Mutation of a nanobody against a Cro/CI family transcriptional regulator from Undibacterium

Target sequence: MENLLDSKIIDKLGGTSAVAKIFDISPPSVSDWKKTGIPKARRMYLELKYPDLFSTTQPSDNCSLSPVVQ

Starting nanobody (the binder), numbered sequentially rather than by an antibody scheme: DVQLVESGGGLVQAGGSLRLSCAASGFTFSNYFDYWGRQAPGKGREWVSGIIADTGRTAYASSVKGRFTISRDNAKNTLYLQMNNLKPEDTALYYCVKMKIDTSDEYSYGGAVDYWGQGTQVTVSS

Predicted starting complex, target first:
Amino acid sequence: MENLLDSKIIDKLGGTSAVAKIFDISPPSVSDWKKTGIPKARRMYLELKYPDLFSTTQPSDNCSLSPVVQ
Amino acid sequence: DVQLVESGGGLVQAGGSLRLSCAASGFTFSNYFDYWGRQAPGKGREWVSGIIADTGRTAYASSVKGRFTISRDNAKNTLYLQMNNLKPEDTALYYCVKMKIDTSDEYSYGGAVDYWGQGTQVTVSS
Repeated sequence: MENLLDSKIIDKLGGTSAVAKIFDISPPSVSDWKKTGIPKARRMYLELKYPDLFSTTQPSDNCSLSPVVQ
Repeated sequence: DVQLVESGGGLVQAGGSLRLSCAASGFTFSNYFDYWGRQAPGKGREWVSGIIADTGRTAYASSVKGRFTISRDNAKNTLYLQMNNLKPEDTALYYCVKMKIDTSDEYSYGGAVDYWGQGTQVTVSS
């Protein structure tokens, strides 16, 4: 179940309340994501902002990150 | 008073290129995630590419990686999508989104505020 991976990501970020603050949404909405998965656009933001949570040993998406260009 | 206006769409032959623009107004300093999505006729919305303004990091859907490039001009408050080697399957309404990211403890109370443009049509003929 891919929802377990997203649930673990939410927990690593500090739980539903912490993630709700990131996006300025209600905690129950984030709790629903543990069942349904993090919406694509919000997951892509988290992957870019917190790349260490999405190690190369967990290929969970078709998207790839670009390196930071200085 | 927040506006997103897309431009640069049109009709192009397969293999061609287009550059989409998304001009934003009413923003001065905001924590937003900028991204492009698209919706093909008879299909659901597809996330295409996004950029984090503060670090410049980018991500792409696998279907467009290597062909599309997202960029942002902070001085002009404008988001771009350079689309090269276009294919008929890229035909869609392309729209830009500013997804609100809030780093303060003061909630705006009860709602993510994502701002959406109306979209610009891209049609790729074979």

All structures and binding effects described here are computed predictions, not experimental findings.

Step 1. M99L alters a binder CDR3 residue that rests against target F23, A41, R42 and Y45. With M99L, the predicted association with the target deteriorates. Leucine keeps only R42, and binder Y107 loses its contacts with target A20, K21 and D24. A branched side chain probably fits this site less well than the longer, flexible methionine.

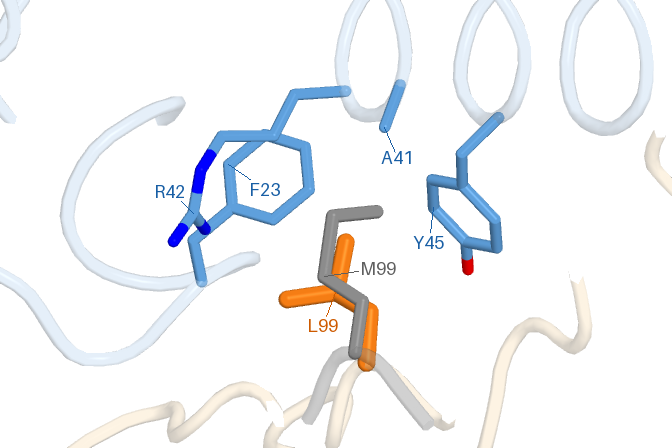
M99L, with the old side chain in gray, the new one in orange and target F23, A41, R42 and Y45 in blue. Throughout, dashed lines are the polar contacts of just the one model drawn; the text follows the consensus of the predictions, so the two can differ.

Step 2. G50Y+A59I changes two CDR2 residues: G50 grazes target L48, and A59 sits against it. As a variant of the running best, still the starting design, it is predicted to bind far more weakly. No reliable pose emerges. Crowding near L48 is plausible, but the two enlargements are not tested separately.

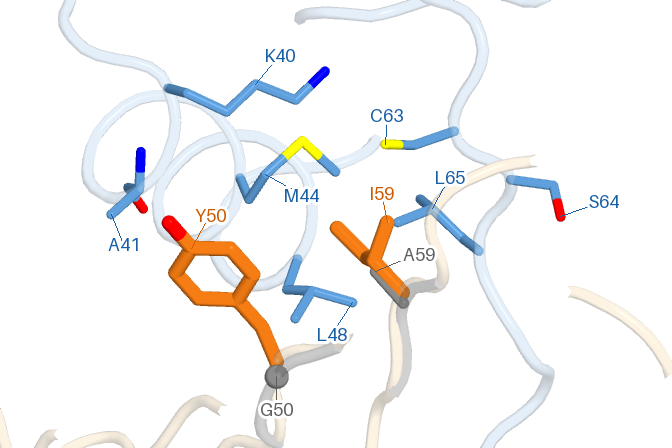
G50Y+A59I overlaid on the earlier pose, near target K40, A41, M44 and L48.

Step 3. D102N affects a CDR3 residue that forms a backbone hydrogen bond with target I22 and lies against the like-charged target D24. The variant behaves in the model as an improved binder and becomes the running best. Asparagine keeps both contacts and adds a hydrogen bond to the backbone of target K21. The amide likely relieves repulsion while supplying a donor of nearly the same size.

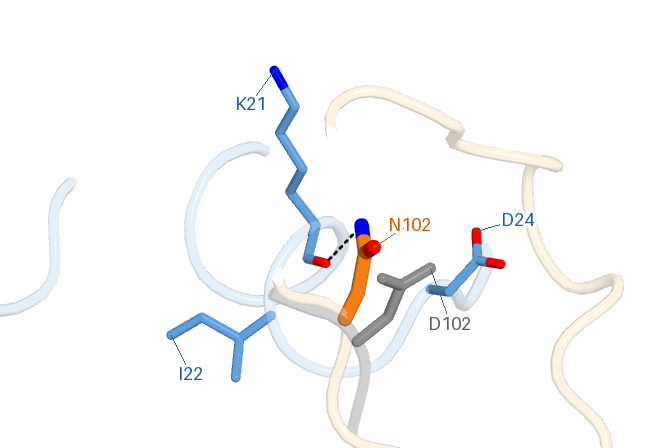
D102N beside target K21, I22 and D24.

Step 4. F33N+D54T+N102Q replaces CDR1 F33, which covers target M44, Y45 and L48; CDR2 D54, salt-bridged to target K49; and N102, hydrogen-bonded to target K21 and I22. With these mutations, predicted association deteriorates sharply. The model cannot place the binder with confidence. Hydrophobic, ionic and hydrogen-bonding groups all change at once, so the cause is unresolved.

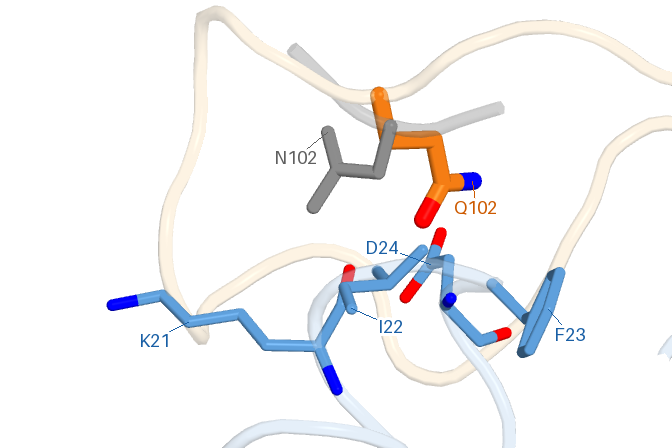
N102Q overlaid on the earlier pose, near target K21, I22, F23 and D24.

Step 5. Y35R replaces a CDR1 tyrosine lying against target A41. Relative to the running best, it is a weaker predicted binder. Arginine only brushes target A41 and M44, the pose moves, and binder framework residue W47 loses target K40 and A41. A positive charge may be poorly accommodated on this nonpolar patch flanked by target K40 and R42.

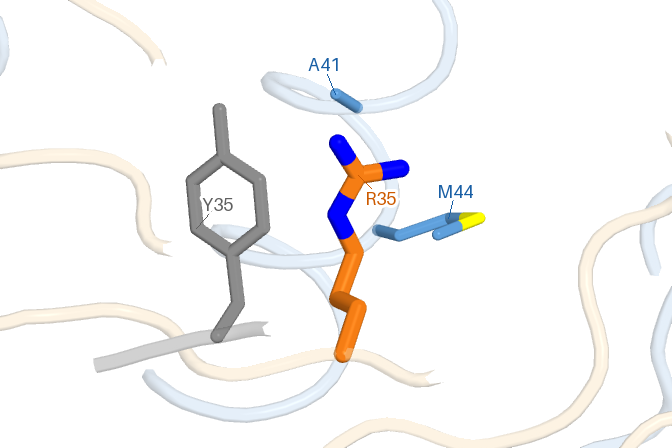
Y35R beside target A41 and M44.

Step 6. F33I exchanges the binder ring spanning target M44, Y45 and L48 for an aliphatic side chain. The variant is modelled as a compromised binder. Isoleucine reaches only Y45, and binder I52, A59 and M99 each lose a contact. Hydrophobicity alone seems insufficient; the breadth of the ring probably matters.

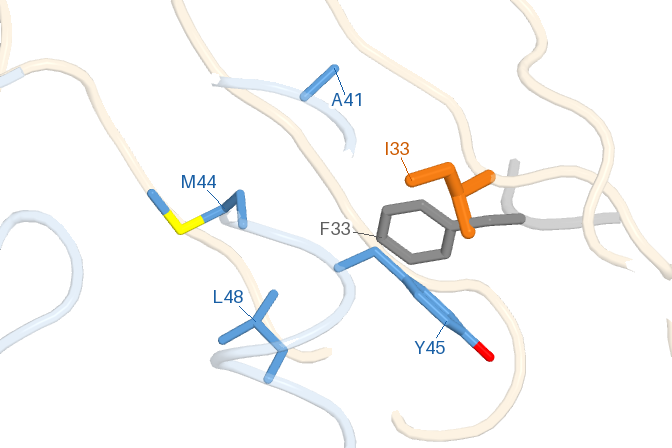
F33I with target A41, M44, Y45 and L48.

Step 7. Y35M+N102M+Y107K alters binder residues touching target A41 (Y35), K21, I22 and D24 (N102), and K21 and D24 (Y107). With this combination, computed association deteriorates. In a shifted pose, M35 still meets A41, M102 keeps the backbone bond to I22 but not the hydrogen bond to K21, and K107 finds no stable partner. Either loss could contribute.

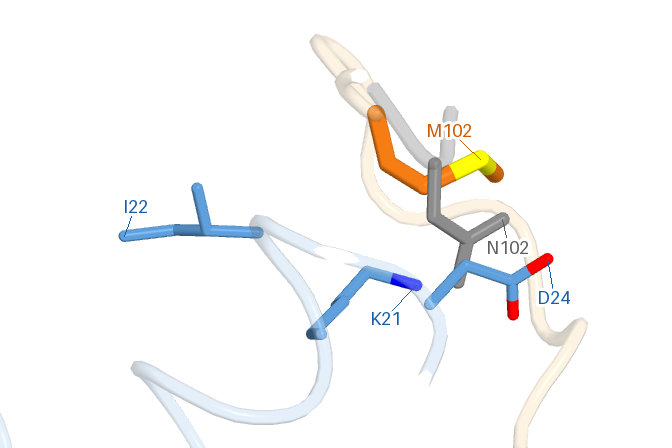
N102M beside target K21, I22 and D24.

Step 8. D105G+A112G places two glycines in CDR3, where D105 has no lasting target contact and A112 touches target D24 and bonds to it backbone to backbone. The variant is predicted to bind more strongly than the running best and replaces it. G112 keeps that bond and adds another to D24, as the backbones of binder Y109 and G110 also do. Added flexibility may let the loop wrap this aspartate, and removing an acid may also help; neither mutation is isolated.

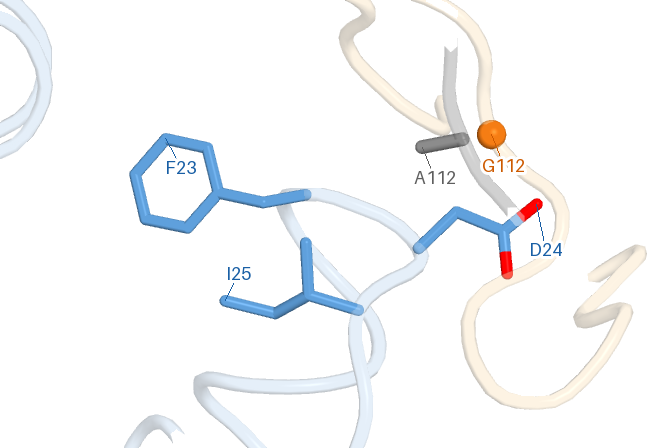
A112G with target F23, D24 and I25.

Step 9. Y107F removes the hydroxyl from a CDR3 residue that now contacts target A20, K21 and D24 and hydrogen-bonds to the backbone of target I25. The variant behaves as a compromised binder in the model. Phenylalanine retains only K21, and binder G110 loses its bond to D24. The hydroxyl probably anchors the ring in this version of the loop.

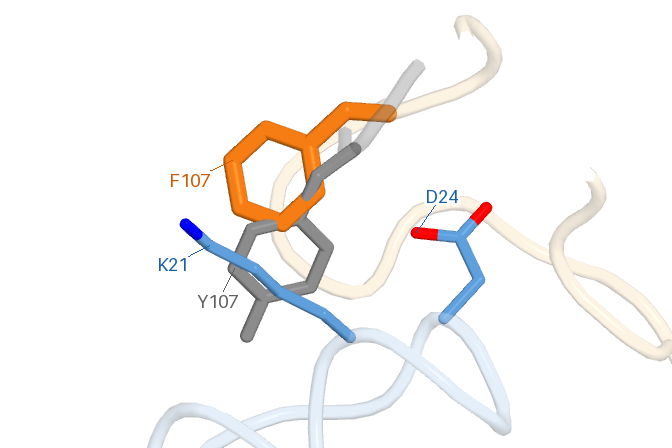
Y107F near target K21 and D24, with the old binder overlaid on the new pose.

Step 10. K100E reverses the charge of a CDR3 residue that, in the running best, only skims target I22, F23, D24 and R42. With K100E, predicted association worsens. The pose shifts, glutamate just reaches F23, and hydrogen bonds from binder Y107 to target I25 and from binder G112 to D24 are lost. Repulsion by D24 is a likely cause.

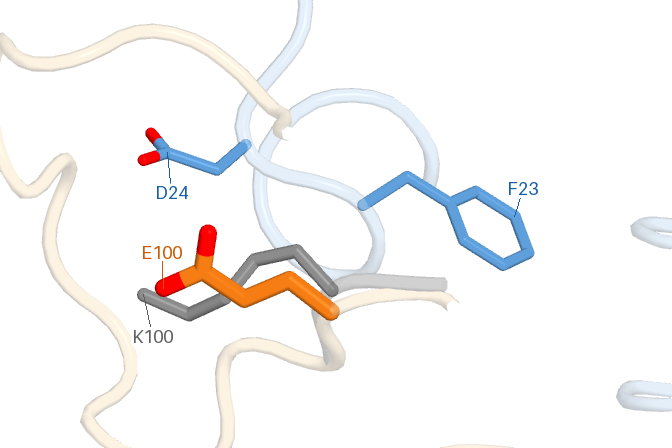
K100E near target F23 and D24.

Step 11. A53P+Y107F pairs a mutation at CDR2 A53, which has no persistent target contact, with the tyrosine substitution from step 9. This variant is expected to bind more weakly than the running best. Proline merely grazes target Y45, while F107 again holds only target K21 and the bond from binder G110 to target D24 disappears. The proline evidently does not compensate.

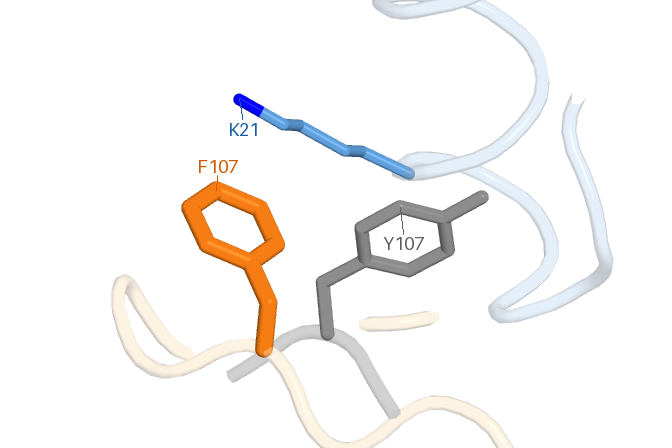
Y107F near target K21, with the old binder overlaid on the new pose.

Step 12. F33G+Y35F+Y107R changes three binder aromatics: F33 on target M44, Y45 and L48, Y35 on target A41, and Y107 around target A20, K21, D24 and I25. The variant is modelled as a severely compromised binder, with no dependable pose. Deleting the F33 side chain is a plausible contributor given step 6, although the mutations are confounded.

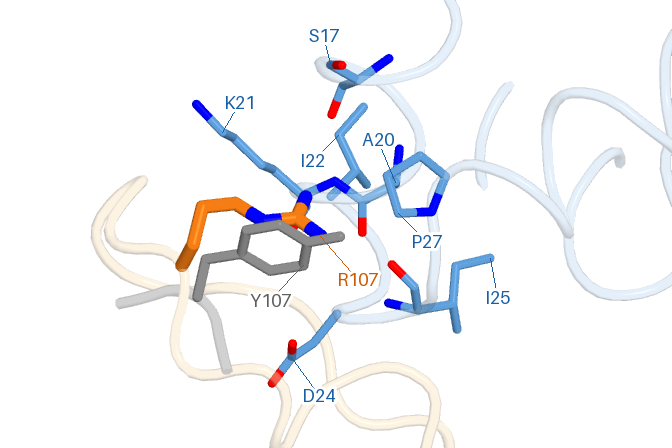
Y107R overlaid on the earlier pose, near target A20, K21, D24 and I25.

Step 13. T55D+Y107F+G111L combines the same tyrosine substitution with changes at CDR2 T55, which lacks a steady contact, and CDR3 G111, which brushes target D24. With these mutations, predicted association improves, and all three enter the running best. Binder D55 takes over the salt bridge to target K49 from D54, L111 forms a backbone bond with D24, and binder K100 gains a salt bridge to D24. F107 has no stable contact. Because Y107F alone is unfavorable, the gain probably comes from T55D, G111L or the combination.

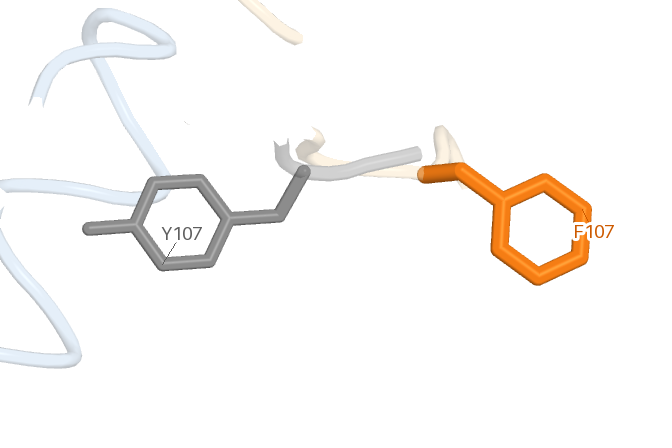
Y107F, with the old binder overlaid on the new pose and no target residue near enough to draw.

Step 14. M99T+S108Q+G110W alters three CDR3 residues: M99 against target F23, A41, R42 and Y45, S108 touching target K21 and hydrogen-bonded to target D24, and G110, whose backbone also bonds to D24. Predicted binding is far weaker than for the running best, and no pose is trustworthy. Shortening residue 99 or crowding the loop around D24 could each be responsible.

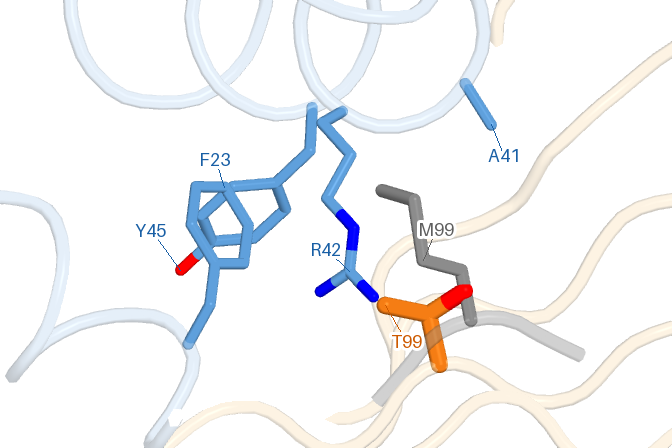
M99T with target F23, A41, R42 and Y45.

Step 15. F33Q+K100R+S108N changes the binder ring over target M44, Y45 and L48, together with two side chains bonded to target D24. The variant behaves computationally as a greatly compromised binder. In a displaced pose, R100 keeps the salt bridge and N108 bonds to D24 through its backbone, but Q33 reaches only Y45 and binder M99 loses Y45. The resemblance to step 6 suggests, without isolating it, a cost from losing the ring.

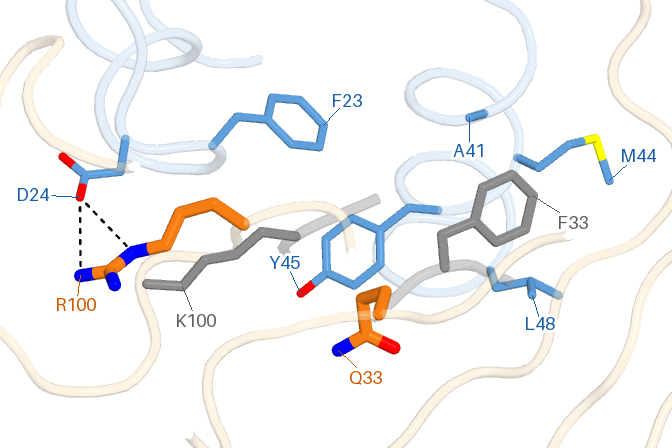
K100R and F33Q with target F23, D24, M44, Y45 and L48.

Step 16. L111N+V113I modifies CDR3 L111, backbone-bonded to target D24, and V113, which has no consistent target contact. With this pair, modelled association deteriorates. N111 loses the bond and hardly meets D24, I113 remains uninvolved, and binder F107 regains target K21. Since the lost bond belongs to the main chain, altered loop shape is a possible explanation.

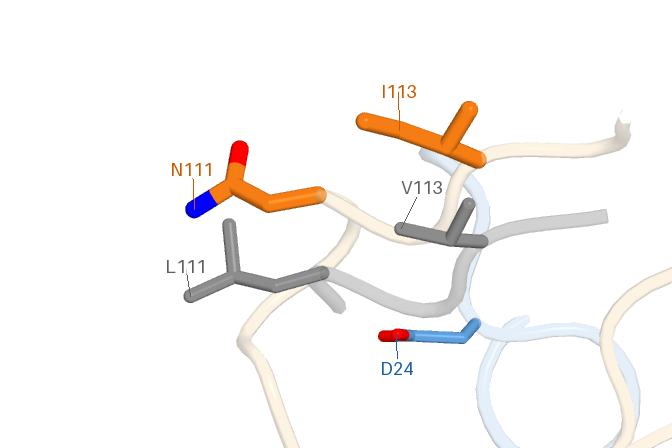
L111N+V113I near target D24.

Step 17. I52L+A59K changes CDR2 residues lying against target Y45 and L48 (I52) and L48 alone (A59). The variant is a weaker predicted binder than the running best. L52 keeps both contacts, and K59 adds target M44 and a salt bridge to target E47. However, the pose moves, the bridge to target K49 reverts from binder D55 to D54, and that between binder K100 and target D24 breaks. The rearrangement may outweigh the local gains.

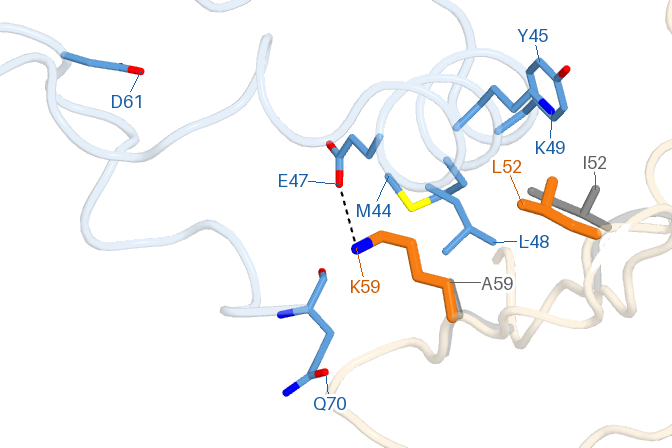
A59K and I52L with target M44, Y45, E47, L48 and K49.

The best design overall comes from step 13 and carries T55D+D102N+D105G+Y107F+G111L+A112G. It is predicted to bind far better than the starting nanobody, with a confidently modelled interface.

Final sequence: DVQLVESGGGLVQAGGSLRLSCAASGFTFSNYFDYWGRQAPGKGREWVSGIIADDGRTAYASSVKGRFTISRDNAKNTLYLQMNNLKPEDTALYYCVKMKINTSGEFSYGLGVDYWGQGTQVTVSS

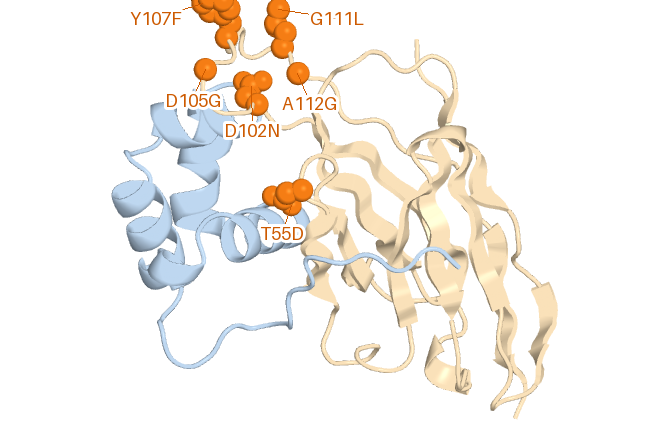
The final complex, with the target in pale blue, the binder in pale orange and side chains differing from the start as orange spheres.

The predictions favor a binder that covers the target's largely nonpolar surface at F23, A41, M44, Y45 and L48. This calls for a broad aromatic at binder position 33, methionine at 99 and tyrosine at 35, supported by W47, I52, A59 and I101. Smaller or polar replacements at 33, leucine at 99, arginine at 35 and joint enlargement of 50 and 59 are all disfavored.

The predictions also favor surrounding target D24 with hydrogen bonds from binder S108 and the backbone of residues 109 to 112, with glycines at 110 and 112. Nearby, position 100 suits lysine and position 102 a neutral asparagine; acids at either are best avoided. Binder acids belong instead opposite target K49 (position 54 or 55) and R42 (position 114). The value of tyrosine at 107 appears to depend on its context, and an added salt bridge need not improve predicted binding when the rest of the interface moves.